# Antibody Fv design against thiosulfate sulfurtransferase RDL1

The target is mitochondrial thiosulfate sulfurtransferase RDL1 from Hanseniaspora.

Target sequence (unprefixed residues): MGSNPSSLKLHDFNSVNTIIASPDYPKNITLVDVREFSELQKSGKIPGAINVPFNSQPSAFKYDQATWEESFANVPKPALDQELVFYCAAGRRAKAAADVAAEAGYENLGVYTGSFTDWQNNKGKTEAV

Starting Fv (heavy H: and light L:, each numbered sequentially): VH: EVQLLESGGDLIQPGGSLRLSCAASGVTIKKNYFSWVRQAPGKGLEWVSIIYIIGITHYADSVKGRFTISRDNSKNTLYLQMHSLRAEDTAVYYCARLNLLLDMDVWGKGTTVTVSS VL: DIVMTQSPSFLSASVGDRVTITCRASQGIDDEVAWYQQKPGKAPKLLIQADLKLASGVPSRFSGSGSGTEFTLTISSLQPEDFATYYCQQEYGDSWTFGQGTKVEIK

Folding the sequences together gives this model.
């Protein structure tokens, strides 16, 4: 019914590590890495995450289907009811991307606030790109 | 045209409190990111705080626990509430609008706070 | 906090000179740096965005480069209106910091 601006979920290493270990992942929750692709090339990403670069594509979650497909050829646009969890290097871009997604009508949003820096500090598993 | 106008700067004694205002025109406070940045006399820029569209706030360590950024959407106005003021808080305070990349692309003229013992 | 160290803090240059200002981060921050120009008595003005593109209205003689820990602002041919103080700012985390500034004066 009405939107609730305080419904954003905040995640830490343990909750994200549990997400990726779940047999339902990645169907149930989409991890969104909003770093630029060159950052993923250097460090890898959290396993199963999709890459939607924030600095180069800040309005991505507001794109229509055609624009999304042209911008992200092999990444399906998440449905509005999909649970999304955003991360970047240190949290700034992830929070901004979640704001854009909320404005676009996504209601099931989370942010991994420590992001990839925290993931690396905790020795989280990574996937090469 | 986006314009920001700060007010509320004053001369105040250490330990005092002050609220700065930033009136916005040409932009909606609720739909945009905003920051406060300060500059002590003869010194460089120091970021103070940010408020995100969804209301998340962050602060520089130097002001954490003493300053609060907030907004009144009905008045299209951003605020910086300052408590427990110290001499090192003496500065020109700017409000700034952040673009989608979170760079500060519109700045106000500044308002001067002087904390004098 | 991430410390941003600019060099030089001060330089004197002539119109037409190529000017280079360096900003070093105390840790890796990839491309999370913006650049600002400030003239005396005025508010700062955005020059270089975090994606290294020029802000609206900024002349092409300005350019930004760098990644990781070292970032550079270049003015290819200094003009009279470019005499100002320049600041880098890291935007990597939730607590943003500016460099101490580089004052460019005419000589």
């Amino acid at each position: 019914m009405g939107s609730n601006p305080s419904s954003l979920k905040l995640h830490d290493f343990n909750s994200v590590n549990t997400i990726i270990a779940s047999p339902d992942y990645p169907k149930n929750i989409t991890l969104v890495d909003v770093r630029e692709f060159s950052e993923l090339q250097k460090s890898g990403k959290i396993p199963g995450a999709i890459n939607v670069p924030f600095n180069s594509q800040p309005s991505a979650f507001k794109y229509d289907q055609a624009t999304w497909e042209e911008s992200f050829a092999n990444v399906p646009k998440p449905a509005l009811d999909q649970e999304l969890v955003f991360y970047c290097a240190a949290g700034r871009r992830a929070k901004a991307a979640a704001d854009v997604a909320a404005e676009a009508g996504y209601e099931n949003l989370g942010v991994y606030t420590g992001s990839f820096t925290d993931w690396q500090n905790n020795k989280g598993k990574t996937e090469a790109v | 045209e986006v314009q920001l106008l700060e007010s509320g700067g004053d001369l105040i004694q250490p330990g005092g409190s002050l609220r700065l205002s930033c009136a916005a025109s040409g932009v909606t406070i609720k739909k945009n990111y905003f920051s406060w940045v300060r500059q002590a006399p003869g010194k460089g820029l120091e970021w103070v705080s940010i408020i995100y569209i969804i209301g998340i706030t962050h602060y520089a360590d130097s002001v954490k626990g003493r300053f609060t950024i907030s907004r009144d959407n009905s008045k299209n106005t951003l605020y910086l509430q300052m408590h427990s003021l110290r001499a090192e808080d003496t500065a020109v305070y700017y409000c700034a609008r952040l673009n989608l990349l979170l760079d500060m692309d519109v700045w106000g003229k500044g308002t001067t706070v002087t904390v004098s013992s | 906090d991430i410390v941003m160290t600019q060099s030089p803090s001060f330089l004197s240059a002539s119109v037409g000179d190529r000017v280079t200002i360096t900003c070093r981060a105390s840790q890796g921050i990839d491309d999370e740096v913006a650049w600002y120009q400030q003239k005396p008595g005025k508010a700062p003005k955005l020059l270089i965005q975090a994606d290294l593109k020029l802000a609206s209205g900024v002349p092409s003689r300005f350019s930004g480069s760098g990644s990781g820990t070292e970032f550079t602002l270049t003015i290819s041919s200094l003009q009279p209106e470019d005499f100002a103080t320049y600041y880098c700012q890291q935007e990597y985390g939730d607590s943003w910091t500016f460099g101490q500034g580089t004052k460019v004066e005419i000589k």

Every structure and binding outcome here is computed, not measured.

## Heavy-chain loops and CDR-L3

Step 1 changes Y to W at position H:33, in CDR-H1, and is predicted to favor binding. The starting design has no reliable pose, whereas H:W33 rests against helical A96 and D99 and hydrogen bonds to D99. The larger indole ring probably suits the flat surface left by a small alanine while offering an NH to the acid. This variant becomes the parent, the design that further changes build on.

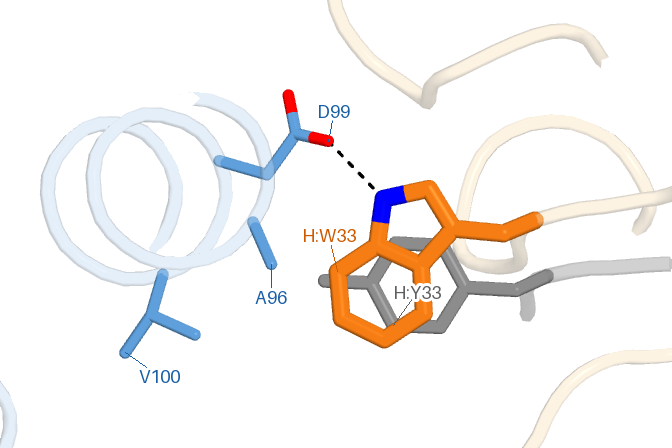
Y to W at H:33 beside A96, D99 and V100, with the old side chain gray, the new one orange and target residues blue. In every panel, a dashed line is a polar contact in that particular model; the description keeps to bonds found in a majority of the models.

Step 2 combines Y to W at H:52 (CDR-H2) with Y to F at L:92 (CDR-L3). According to the prediction, the variant binds worse than the parent. H:Y52 lies against K95 and L:Y92 against A90 in the parent, but the variant cannot be placed with confidence. Either the extra bulk or a missing hydroxyl could be responsible, and both tyrosines stay.

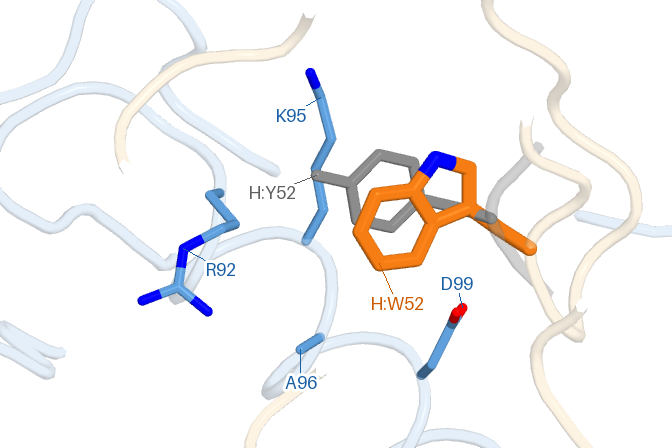
Y to W at H:52, with R92, K95, A96 and D99.

Step 3 makes I to L at H:54 (CDR-H2) and E to I at L:91 (CDR-L3), and predicted affinity is much higher. H:L54 keeps the contacts with L8 and D99, including a backbone hydrogen bond to D99, and also reaches A102. Leucine branches farther from the backbone, which may fit this nonpolar patch better. L:I91 gives up a salt bridge to R92 but retains the packing and backbone hydrogen bond there. Neither change can be credited alone, and both enter the parent.

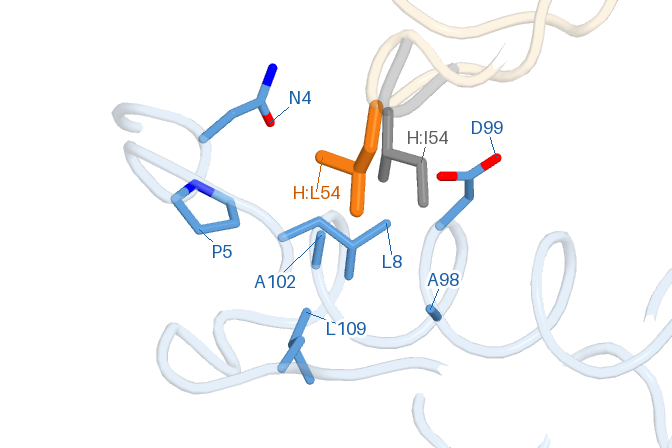
I to L at H:54, with nearby target residues including L8, D99 and A102.

Step 4, Y to L at H:52 with L to A at H:54, is predicted to be strongly unfavorable. The parent's tyrosine covers K95 and A96, and its leucine spans L8, D99 and A102. With both shortened, no dependable pose emerges, plausibly because CDR-H2 offers too little surface to the helix. Both changes are dropped.

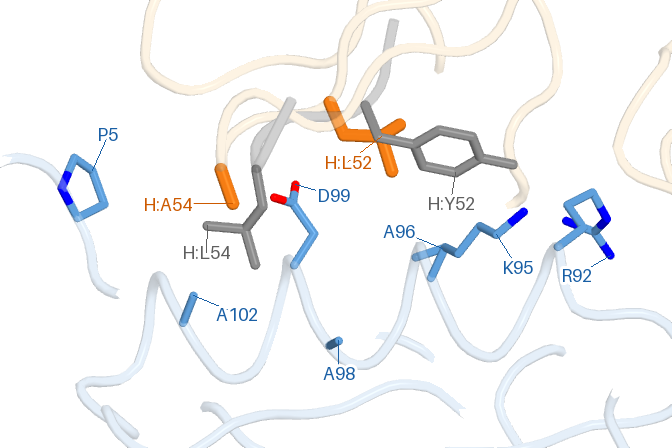
Y to L at H:52 and L to A at H:54, with target residues including K95, A96, D99 and A102.

## Light-chain loops and positions H:30, H:33 and H:54

Step 5 changes D to Y at L:30, in CDR-L1, and the model has it binding worse than the parent. The aspartate sits near the like-charged E39, so a tyrosine that packs against E39 looks sensible. Elsewhere, L:D94 gains a hydrogen bond to the R92 backbone, while L:Y92 loses touch with A90. These contacts do not clearly explain the decline, and L:D30 stays.

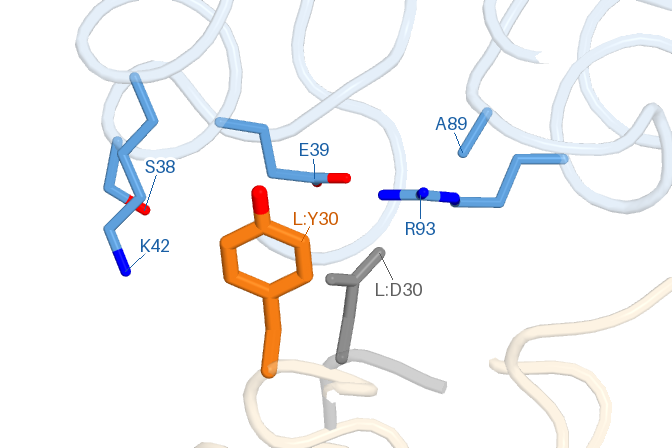
D to Y at L:30, with S38, E39, K42, A89 and R93.

Step 6 pairs K to R at H:30 (CDR-H1) with L to F at H:54, and predicted affinity is lower. Neither residue at H:30 makes a lasting target contact. H:F54 keeps the leucine's contacts and adds A98 and L109, so touching more residues does not guarantee a better design. The ring may fit less comfortably, though its effect is not separated from the arginine's. The parent is unchanged.

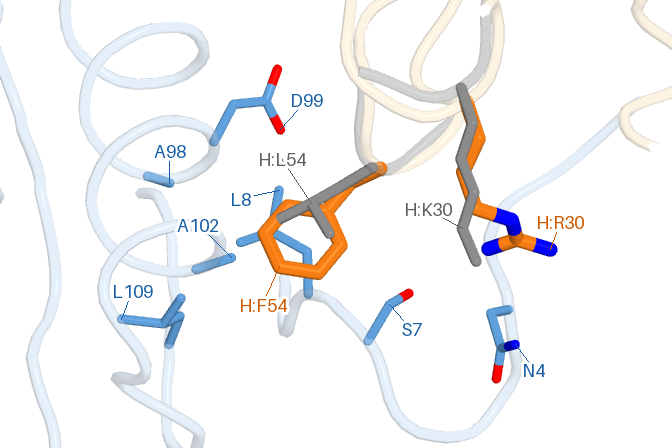
L to F at H:54 and K to R at H:30, with target residues including L8, A98, D99, A102 and L109.

Step 7, K to S at H:30 with W to E at H:33, is computed to be highly unfavorable for binding. H:K30 has no stable partner to lose, but H:W33 covers A96, D99 and V100 and hydrogen bonds to D99. Glutamate removes the ring and would bring a negative charge near that acid, which may be why the pose becomes uncertain. The pair is discarded.

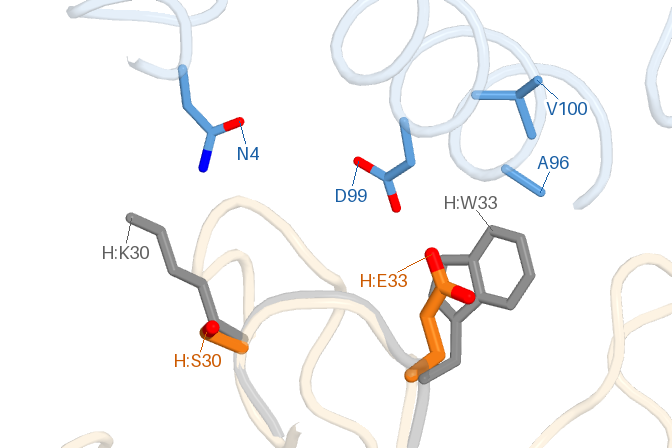
W to E at H:33 and K to S at H:30, laid onto the parent's pose, with N4, A96, D99 and V100.

Step 8 changes G to S at L:93, in CDR-L3, and the variant is predicted to bind less well. Both residues only graze A90 and R92, and the losses lie elsewhere: H:H58 no longer hydrogen bonds to K95, H:L101 loses its backbone bond to R92, and L:Y92 leaves A90. Glycine may permit a loop shape that serine disturbs. It is retained.

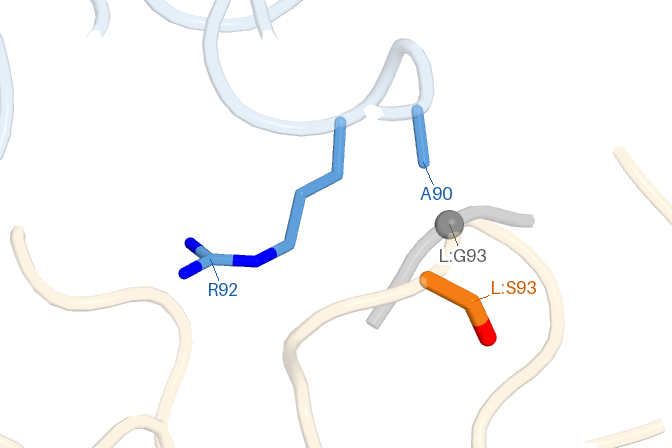
G to S at L:93, with A90 and R92.

## CDR-H2 and neighboring loops

Step 9, I to L at H:56 in CDR-H2, leaves predicted affinity about the same. Isoleucine contacts L8 and K95, and leucine adds L10 on a target strand. Either aliphatic shape seems to suit this spot, and the parent keeps isoleucine.

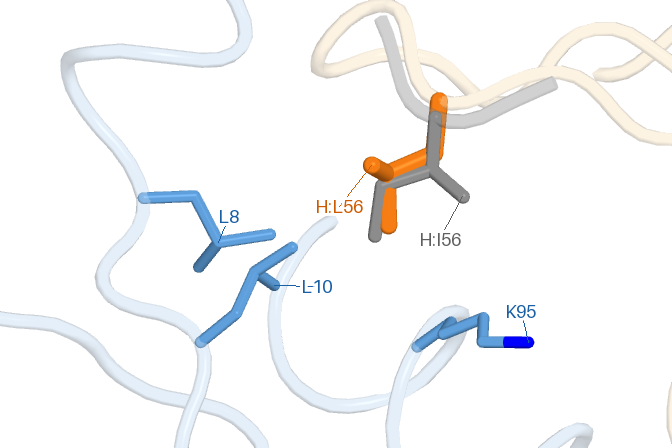
I to L at H:56, with L8, L10 and K95.

Step 10 combines H to L at H:58 (CDR-H2) with I back to E at L:91, and is unfavorable in the prediction. At H:58, a hydrogen bond to K95 gives way to simple packing. L:E91 contacts R92 as the isoleucine does, without recovering its earlier salt bridge. The H:L101 backbone bond to R92 and the L:Y92 contact with A90 also disappear. Losing a polar partner for K95 may matter, but either change could contribute, and neither is kept.

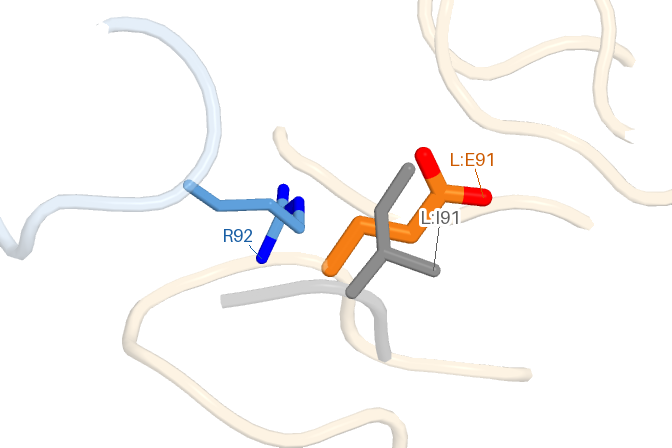
I to E at L:91, with R92.

Step 11 makes K to S at H:30 alone, and modelled binding is essentially no different from the parent's. Neither side chain holds a steady contact with the target. This points to the glutamate at H:33 as the likely cause of the large loss in step 7. The lysine stays.

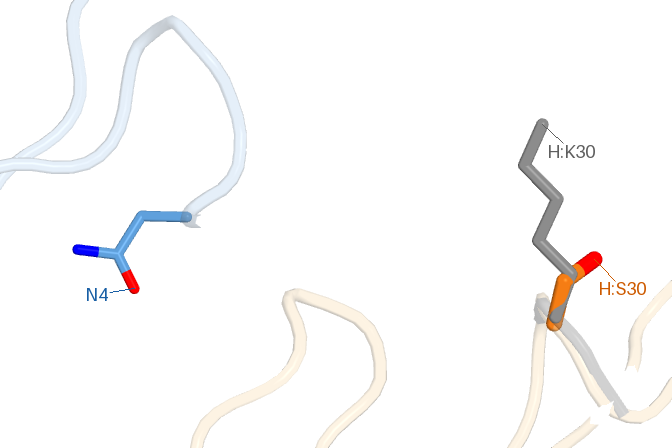
K to S at H:30, with N4.

Step 12, Y to S at H:52, gives much lower predicted affinity. The ring that lies across K95 and A96 is gone, and confidence in the pose goes with it. Serine keeps a hydroxyl but has neither the reach nor the surface of tyrosine. Since the variants with tryptophan or leucine here also lack a reliable pose, albeit alongside other changes, tyrosine's particular shape appears to matter. It remains in the parent.

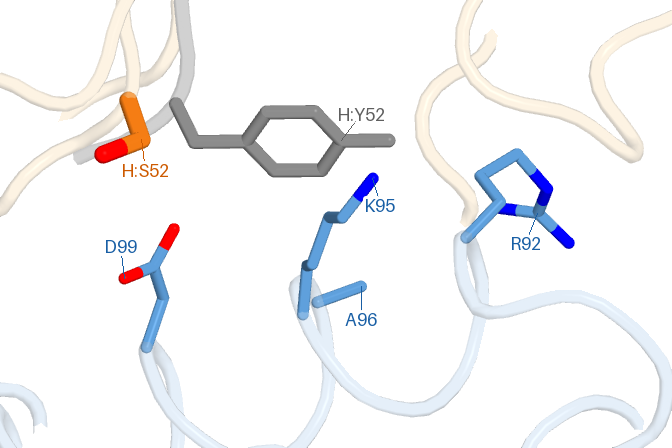
Y to S at H:52, with R92, K95, A96 and D99.

## Around the target's R92

Step 13 makes three CDR-H2 changes, I to L at H:56, T to I at H:57 and H to D at H:58, which together are predicted to favor binding. H:L56 again adds L10, and H:I57 just brushes K95, where threonine has no steady contact. H:D58 replaces the histidine's hydrogen bond to K95 with salt bridges to both R92 and K95.

The pose shifts as well. Framework H:W47 and H:Y52 now meet R92, CDR-H3 residue H:L102 moves from R92 to F54, and H:L101 lets go of N55 and R92. Because the H:56 change is neutral alone, an acid between two basic residues is the most plausible source of the gain, though H:I57 may contribute. All three changes enter the parent.

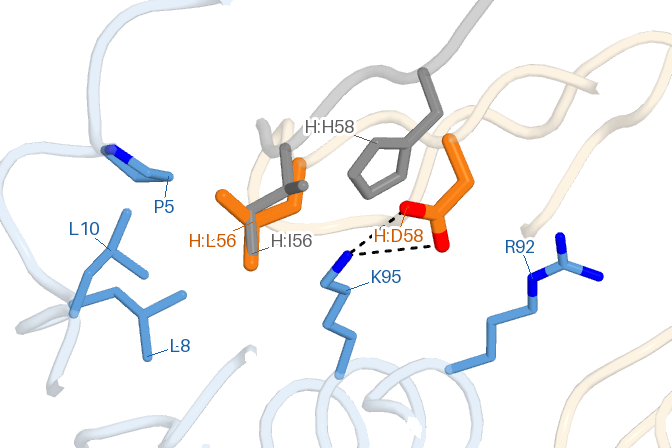
I to L at H:56 and H to D at H:58, with P5, L8, L10, R92 and K95.

Step 14 changes D to N at L:94, in CDR-L3, and the prediction has it binding worse than the parent. The aspartate hydrogen bonds to the backbone of A90, G91, R92 and R93, where a loop runs into the helix, and forms a salt bridge with R93. Asparagine keeps only the packing against A90. H:Y52 also loses R92 and L:Y92 loses E39, while new contacts appear with N55, A96 and E39. Backbone NH groups at the start of a helix commonly cradle an anion, so the charge probably matters as much as the shape. L:D94 stays.

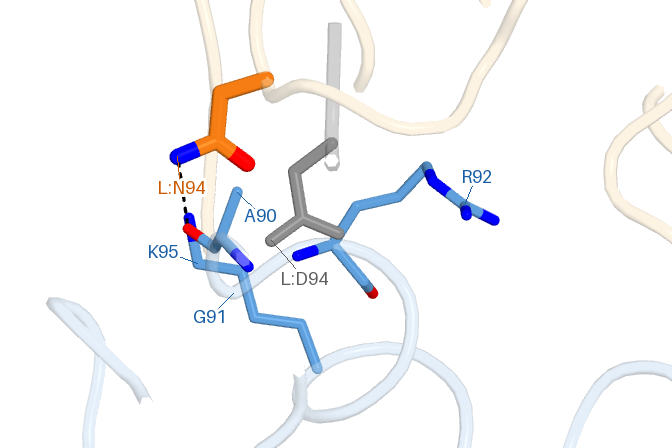
D to N at L:94, with the parent laid onto the variant's pose and A90, G91, R92 and K95 shown.

## What the target wants

The best design is the step 13 variant, which has a confidently modelled interface and is predicted to bind far better than the start. It carries H:W33, H:L54, H:L56, H:I57, H:D58 and L:I91.

Final Fv: VH: EVQLLESGGDLIQPGGSLRLSCAASGVTIKKNWFSWVRQAPGKGLEWVSIIYILGLIDYADSVKGRFTISRDNSKNTLYLQMHSLRAEDTAVYYCARLNLLLDMDVWGKGTTVTVSS VL: DIVMTQSPSFLSASVGDRVTITCRASQGIDDEVAWYQQKPGKAPKLLIQADLKLASGVPSRFSGSGSGTEFTLTISSLQPEDFATYYCQQIYGDSWTFGQGTKVEIK

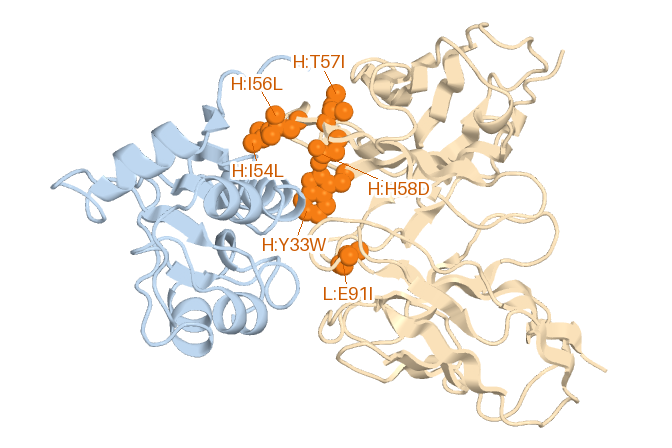
The final complex, with the target pale blue, the binder pale orange and side chains that differ from the start as orange spheres.

Along the helix from K95 to A102, the predictions favor tryptophan at H:33, tyrosine at H:52 and a medium aliphatic residue such as leucine at H:54. D99 takes hydrogen bonds from H:W33 and the backbone of H:I53 and H:L54. H:56 accepts leucine or isoleucine against L8 and K95.

The basic patch of R92, R93 and K95 appears to want precisely placed acids, with aspartate at L:94 and probably at H:58. H:W47 and L:W96 pack around R92, the CDR-H3 leucines cover F54 and P58, and L:D30 and L:Y92 meet S38 and E39.

The predictions argue against an acid at H:33, a small residue at H:52, tyrosine at L:30, serine for the glycine at L:93 and a neutral amide at L:94. Extra contacts or the removal of an apparent charge clash do not, on their own, ensure better predicted binding.